# Fitting helices to a DUF1737 protein, one mutation at a time

How do you cover a protein surface that is greasy in one place and charged right next door? Nonpolar side chains gain from being hidden from water, while charged ones pay for burial unless they find a partner. The target here, a DUF1737 domain-containing protein from Histidinibacterium aquaticum, presents both kinds of chemistry across a site made of strands, loops and helix.

Target sequence: MRETPMSRIAEYKVLRTFYASNNTDGQHDRLSKQVNDYIDAGWQPFGALSLAVAGDVVVVTQPIVRYEP

Starting minibinder, 92 residues: SLALIAIALMLDAIADLLEDKDKHKKVFKAAQENIQNIISVIEGQIKKHGVKKKDVKKLVKKQIKKMKSPKAKKQFIGLMKGVYAFADKVNN

Predicted structure:
């Protein structure tokens, strides 16, 4: 008997990180660490990250979700 | 200005993390680390662009009006005292 589990999103949020546009050193590591910390807390990435620029600040957004058990 | 817009976005992100940390204890460490990074970027903007304490206070007041958790508001206000002190230091 085939069962297709239904995953319901319990919570959705957008994780945001910021850096100065002239300071890109280590920014990938910092973003990854933040996402990994949320993974350890039961979240997972949902879709692709996005970047935007506000003056000389880069905003990185990563949607994350928690599913119902 | 673009610096003030960026600061407003960063204040919103700090407020969101404080509300999230209060609600979900498991993410408190990640939230604290992200908040400290965001404060550092805010302070960089203040220094680079000569942002005045009065303009930061206006943005902070707007953000407080949007916040829901009294505990998160108290934590946010406490953090902003440090940002105000930094603004005074770099603009004097």
């Amino acid at each position: 008997m085939r069962e297709t589990p239904m995953s319901r999103i319990a919570e959705y949020k957008v994780l945001r990180t910021f850096y100065a546009s002239n300071n890109t050193d280590g920014q990938h590591d910092r973003l990854s660490k933040q996402v990994n910390d949320y993974i350890d807390a039961g979240w997972q990435p949902f879709g692709a990250l996005s970047l935007a620029v506000a003056g000389d600040v880069v905003v990185v957004t990563q949607p994350i979700v928690r599913y119902e058990p | 200005s673009l610096a003030l817009i960026a600061i407003a976005l960063m204040l919103d992100a700090i407020a969101d993390l404080l509300e999230d940390k209060d609600k979900h204890k498991k993410v408190f460490k990640a939230a604290q680390e992200n908040i400290q990074n965001i404060i550092s970027v805010i302070e960089g903007q203040i220094k680079k662009h000569g942002v005045k304490k009065k303009d930061v206070k206006k943005l902070v007041k707007k953000q407080i009006k949007k916040m829901k958790s009294p505990k998160a508001k108290k934590q946010f206000i406490g953090l902003m005292k440090g940002v105000y002190a930094f603004a005074d230091k770099v603009n004097n």

The binder meets this site with its first two helices and the loop between them. Each trial mutates the running best, which at first is the starting design. All the structures and binding effects below come from computation, and none has been measured.

## Trial 1: A6V

Binder A6, in the first helix, rests against target V57. The A6V variant is predicted to bind about as well, so it is set aside. Valine also reaches target A54, but binder M10 loses its hold on target V57, suggesting that the extra bulk merely redistributes the packing.

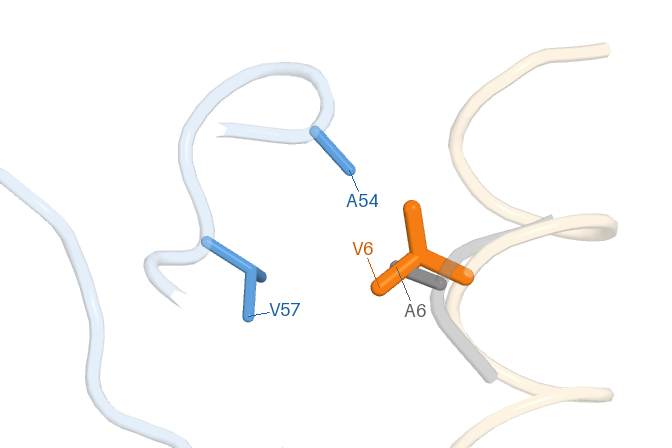
Close-up of A6V near target A54 and V57, with the old side chain gray, the new one orange and the target's residues blue. Each close-up shows one of several predicted models, with close polar atoms joined by dashes; the text counts only contacts that most of the models share.

## Trial 2: L9E

Binder L9, a turn further along, only grazes target R16, F18 and A54. If L9E is applied, predicted binding stays flat, and leucine remains. Glutamate forms a salt bridge with target R16 and packs against F18. The new charge pair may only repay the cost of drawing glutamate out of water.

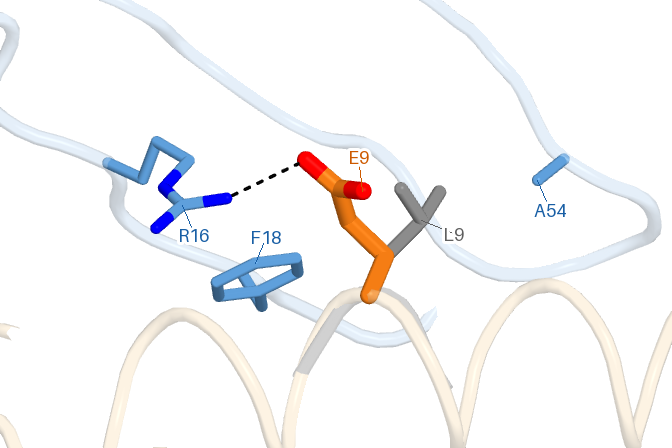
L9E with target R16, F18 and A54.

## Trial 3: D12L

Binder D12, in the first helix, forms a salt bridge with target R16. Against the running best, D12L loses on predicted affinity and is dropped. Leucine finds no lasting contact with the target. The likely cost is removing a well-placed partner for the arginine with no packing in return.

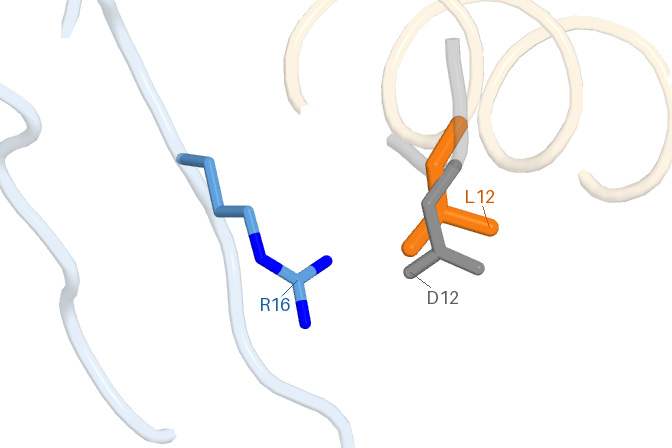
D12L with target R16.

## Trial 4: L2T

Binder L2, near the start of the first helix, lies against target G55. The computed effect of L2T on binding is neutral, and the mutation is not kept. Threonine covers the same loop glycine, though binder V41 slips off target F18. This contact apparently does not need a large hydrophobic side chain.

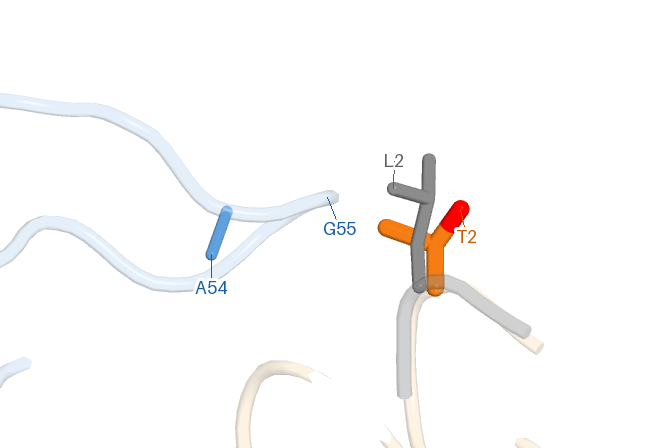
L2T with target A54 and G55.

## Trial 5: N37Q

Binder N37, in the second helix, hydrogen bonds to the backbone of target F18 and to target R30, which it also packs against. The predicted verdict on N37Q is inconsequential, so asparagine stays. The longer amide keeps the backbone bond and the packing but gives up the bond to R30, which therefore seems dispensable.

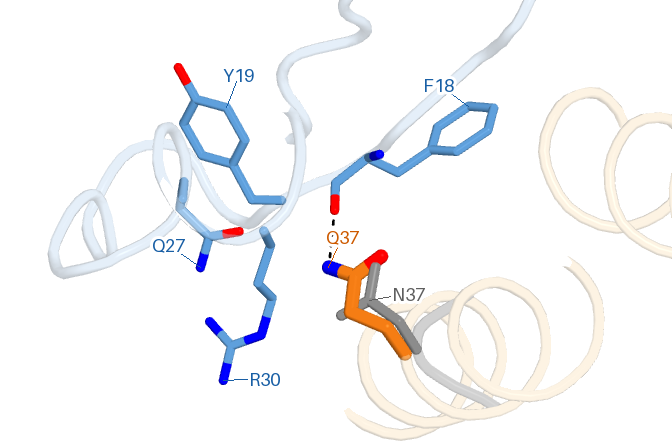
N37Q with target F18, Y19, Q27 and R30.

## Trial 6: Q45I

Binder Q45, further along the second helix, hydrogen bonds to target D56 and packs against V57. With Q45I, binding is expected to go down, and the mutation is discarded.

Isoleucine still touches target V57 but cannot donate a hydrogen bond to D56. Binder L2 and A6 also lose their contacts with that end of the site. Glutamine probably suits this spot because its stem can pack while its tip satisfies the aspartate.

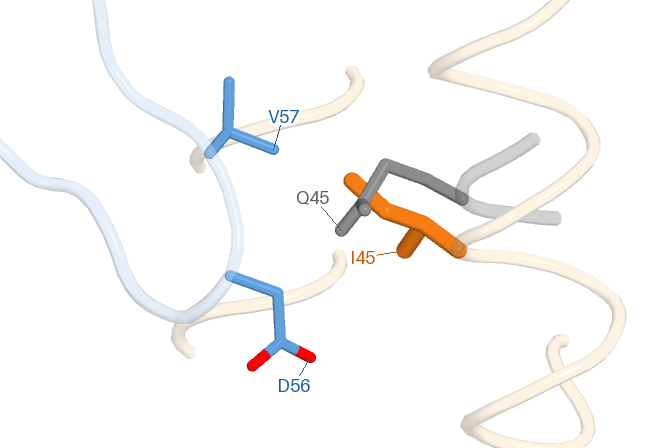
Q45I with target D56 and V57.

## Trial 7: H24N

Binder H24, in the connecting loop, packs against target E11 and hydrogen bonds to it. H24N wins on predicted affinity and becomes the running best.

Asparagine leaves target E11 and only brushes A41 and W43, while binder A30 and V41 shed some packing. The contacts do not explain the gain. Asparagine is often comfortable in turns, so it may favor a better loop shape.

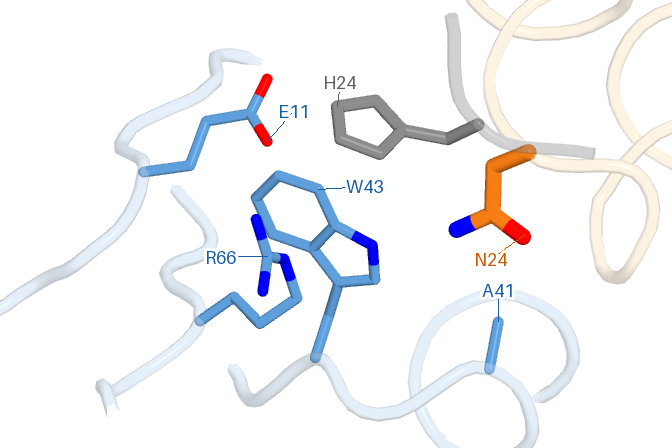
H24N with target E11, A41, W43 and R66.

## Trial 8: E33G

Binder E33, in the second helix, forms a salt bridge with target K33 while sitting close to the like charge of target D37. The modelled effect of E33G is a reduction in binding, so glutamate is retained.

Glycine barely reaches target R30, and both charge interactions vanish. New contacts from binder D16 and A30 do not compensate. Glycine's flexibility may loosen the helix here, although this trial alone cannot separate that from the loss of the side chain's contacts.

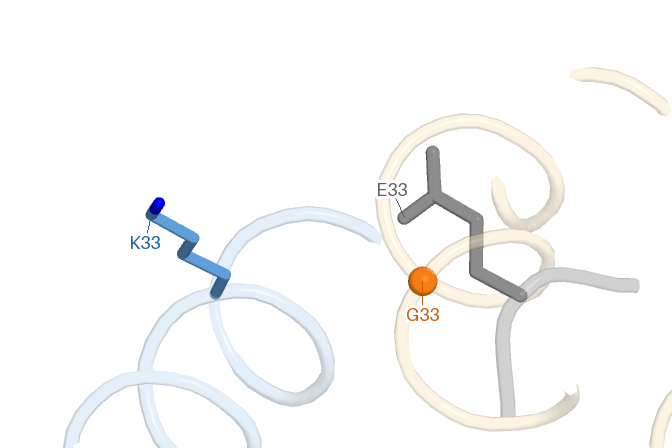
E33G with target K33.

## Trial 9: A31G

Binder A31, also in the second helix, makes only glancing contact with target Q34 and Y38. A31G comes out as inconsequential for predicted binding and is not adopted. The glycine backbone hydrogen bonds to target Q34, and binder K29 takes over from A30 against target D37. Binder N34 loses its bond to the target R16 backbone, so gains and losses may cancel.

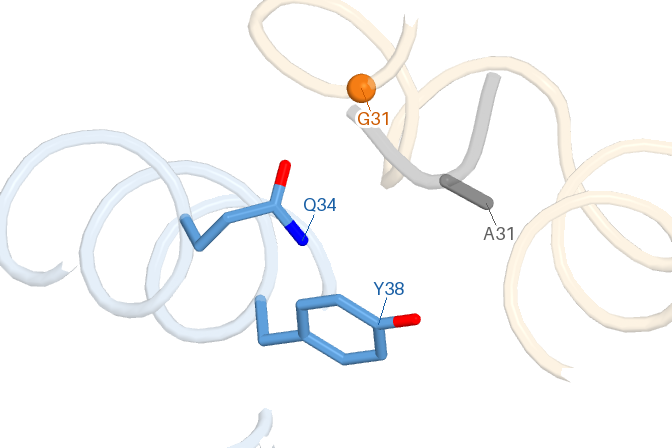
A31G with target Q34 and Y38.

## Trial 10: A31K

The same binder alanine, at the fringe of target Q34 and Y38, now becomes lysine. With A31K, predicted binding goes up, and the mutation joins H24N in the running best.

Lysine itself hardly touches target Y38, but its neighbors shift. Binder K26 trades packing on target A41 for a salt bridge with D40, binder N24 settles against target A41, and binder A30 regains target Y38. Binder D16 and D20 lose links to target K13 and Y38, respectively. The benefit looks indirect, perhaps from a long, positive side chain reseating this end of the helix.

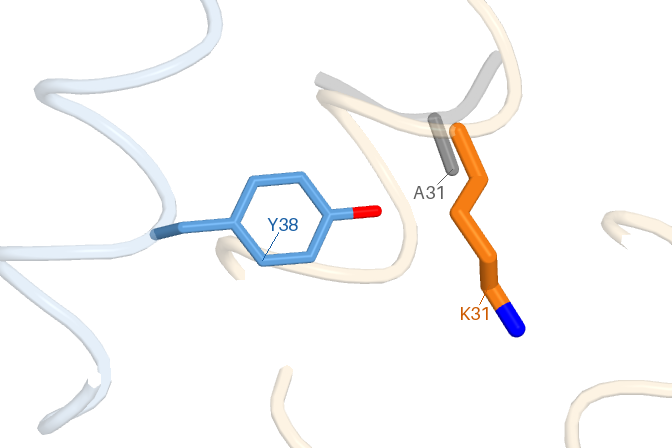
A31K with target Y38.

## Trial 11: K31R

Binder K31, just skimming target Y38, is exchanged for arginine. Against the running best, K31R ties on predicted affinity, and lysine stays. Arginine is just as distant a neighbor to Y38, and binder A30 and N34 lose some contacts. The tie suggests that either long, basic side chain serves here.

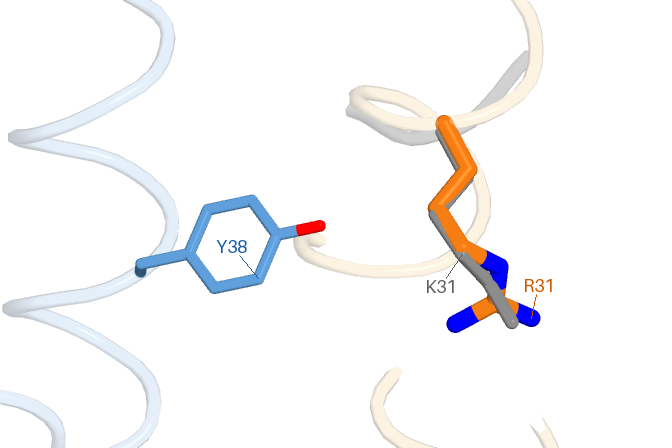
K31R with target Y38.

## Trial 12: L9I

Binder L9 is still in slight contact with target R16, F18 and A54. The expected effect of L9I on binding is neutral, so it is not carried forward. Isoleucine packs against target F18, while binder N34 loses a hydrogen bond to target T17. As with glutamate, reaching F18 from this position seems to bring no net benefit.

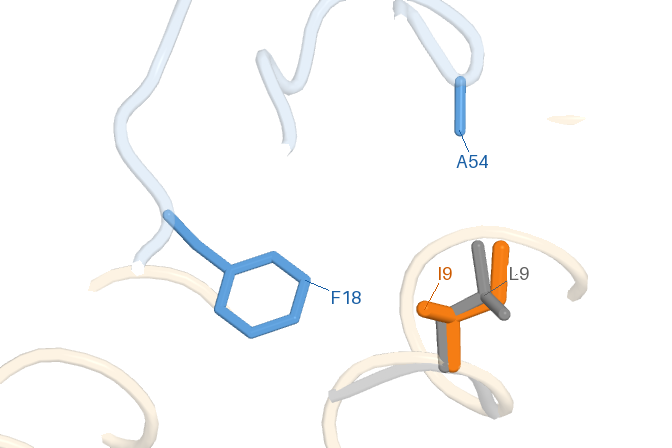
L9I with target F18 and A54.

## Trial 13: V41F

Binder V41, in the second helix, nestles against target Y19 and V57. The predicted verdict on V41F is strongly detrimental, and valine stays.

The ring spreads over target F18, Y19 and A20 but leaves V57. Binder M10 also loses target V57, and binder N34 loses target T17 and Q34. Phenylalanine is probably too large for this space and disturbs the seating of both helices.

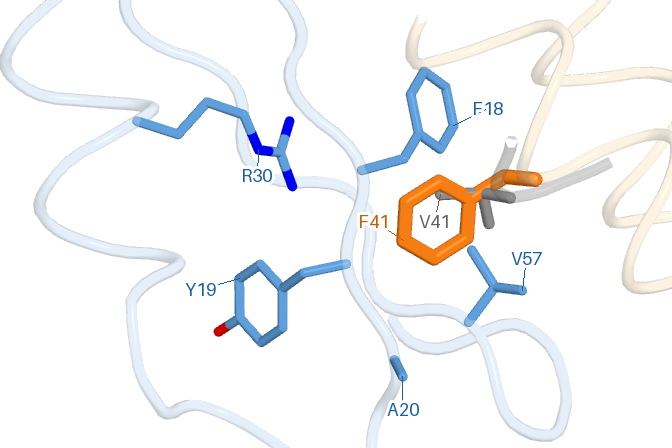
V41F with target F18, Y19, A20, R30 and V57.

## Trial 14: A30H

Binder A30 packs against target D37 and Y38, and its backbone hydrogen bonds to target Q34. If A30H is applied, computed binding falls sharply, so it is rejected.

Histidine packs against target K33, Q34 and D37 and hydrogen bonds to D37. However, the contact with target Y38 disappears, as do the binder E33 salt bridge and the binder N34 bond to target T17. Alanine likely lets the binder and target helices approach closely, whereas a ring wedges between them.

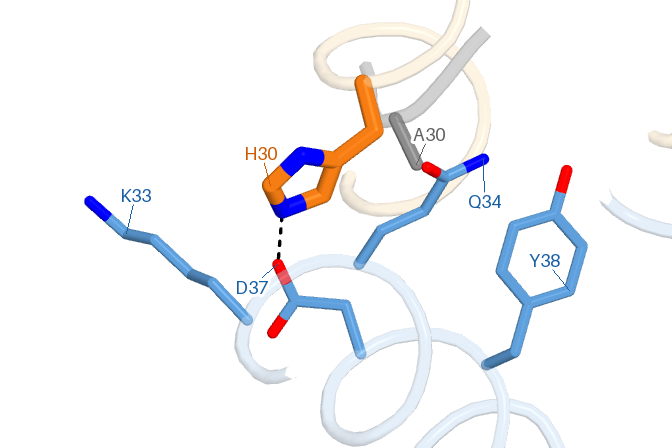
A30H with target K33, Q34, D37 and Y38.

## Trial 15: A6I

Binder A6, against target V57, is replaced with isoleucine. A6I ties with the running best on predicted affinity and is left behind. Like valine, isoleucine adds target A54 while binder M10 loses target V57. There appears to be room here, but no net reward for filling it.

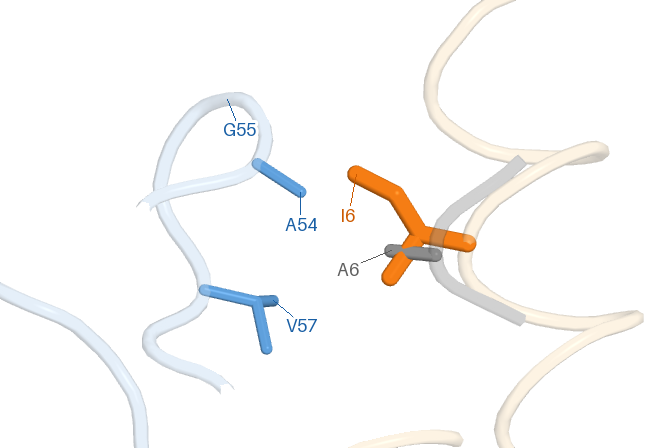
A6I with target A54, G55 and V57.

## Trial 16: E33T

Binder E33 still pairs with target K33 beside the repelling target D37. The predicted effect of E33T is neutral, and the running best is unchanged.

Threonine makes no persistent target contact, so the salt bridge can go at little cost, perhaps because the repulsion goes with it. That points to glycine's flexibility as the likelier problem in E33G, even though position 31 tolerates it.

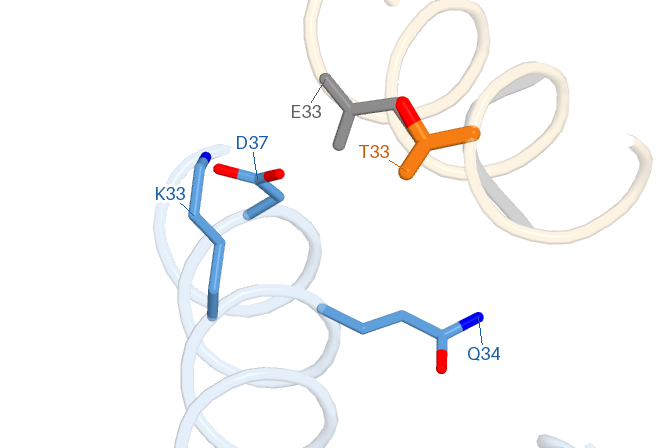
E33T with target K33, Q34 and D37.

## The resulting design

The best design overall carries H24N and A31K. It is predicted to bind far better than the starting design, with a confidently modelled interface.

Final sequence: SLALIAIALMLDAIADLLEDKDKNKKVFKAKQENIQNIISVIEGQIKKHGVKKKDVKKLVKKQIKKMKSPKAKKQFIGLMKGVYAFADKVNN

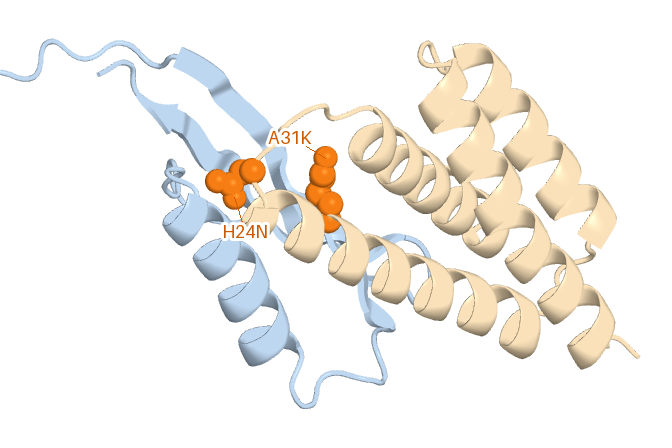
The whole final complex, with the target pale blue, the binder pale orange and the side chains that differ from the start as orange spheres.

## What this target wants

The predictions favor compact nonpolar side chains where the fit is close: alanine at binder 30 against the target helix, and valine at binder 41 against target Y19 and V57. The ring tried at each position carries a large predicted penalty, despite touching new residues.

They also favor polar partners for particular target charges: aspartate at binder 12 for target R16, and glutamine at binder 45 for target D56. Avoid swapping these for hydrophobic residues. Binder M10, A13 and I38 cover target F18, N34 bonds to the target strand, and K48 and H49 engage target D56, though none of these was mutated.

At the edge of the interface, the predictions favor asparagine at binder 24 and lysine or arginine at 31, probably for indirect reasons. Binder positions 2, 6, 9 and 37 tolerate the substitutions tried, and 33 accepts threonine, though glycine is best avoided there. On this surface, a new contact is worth judging by what it does to its neighbors.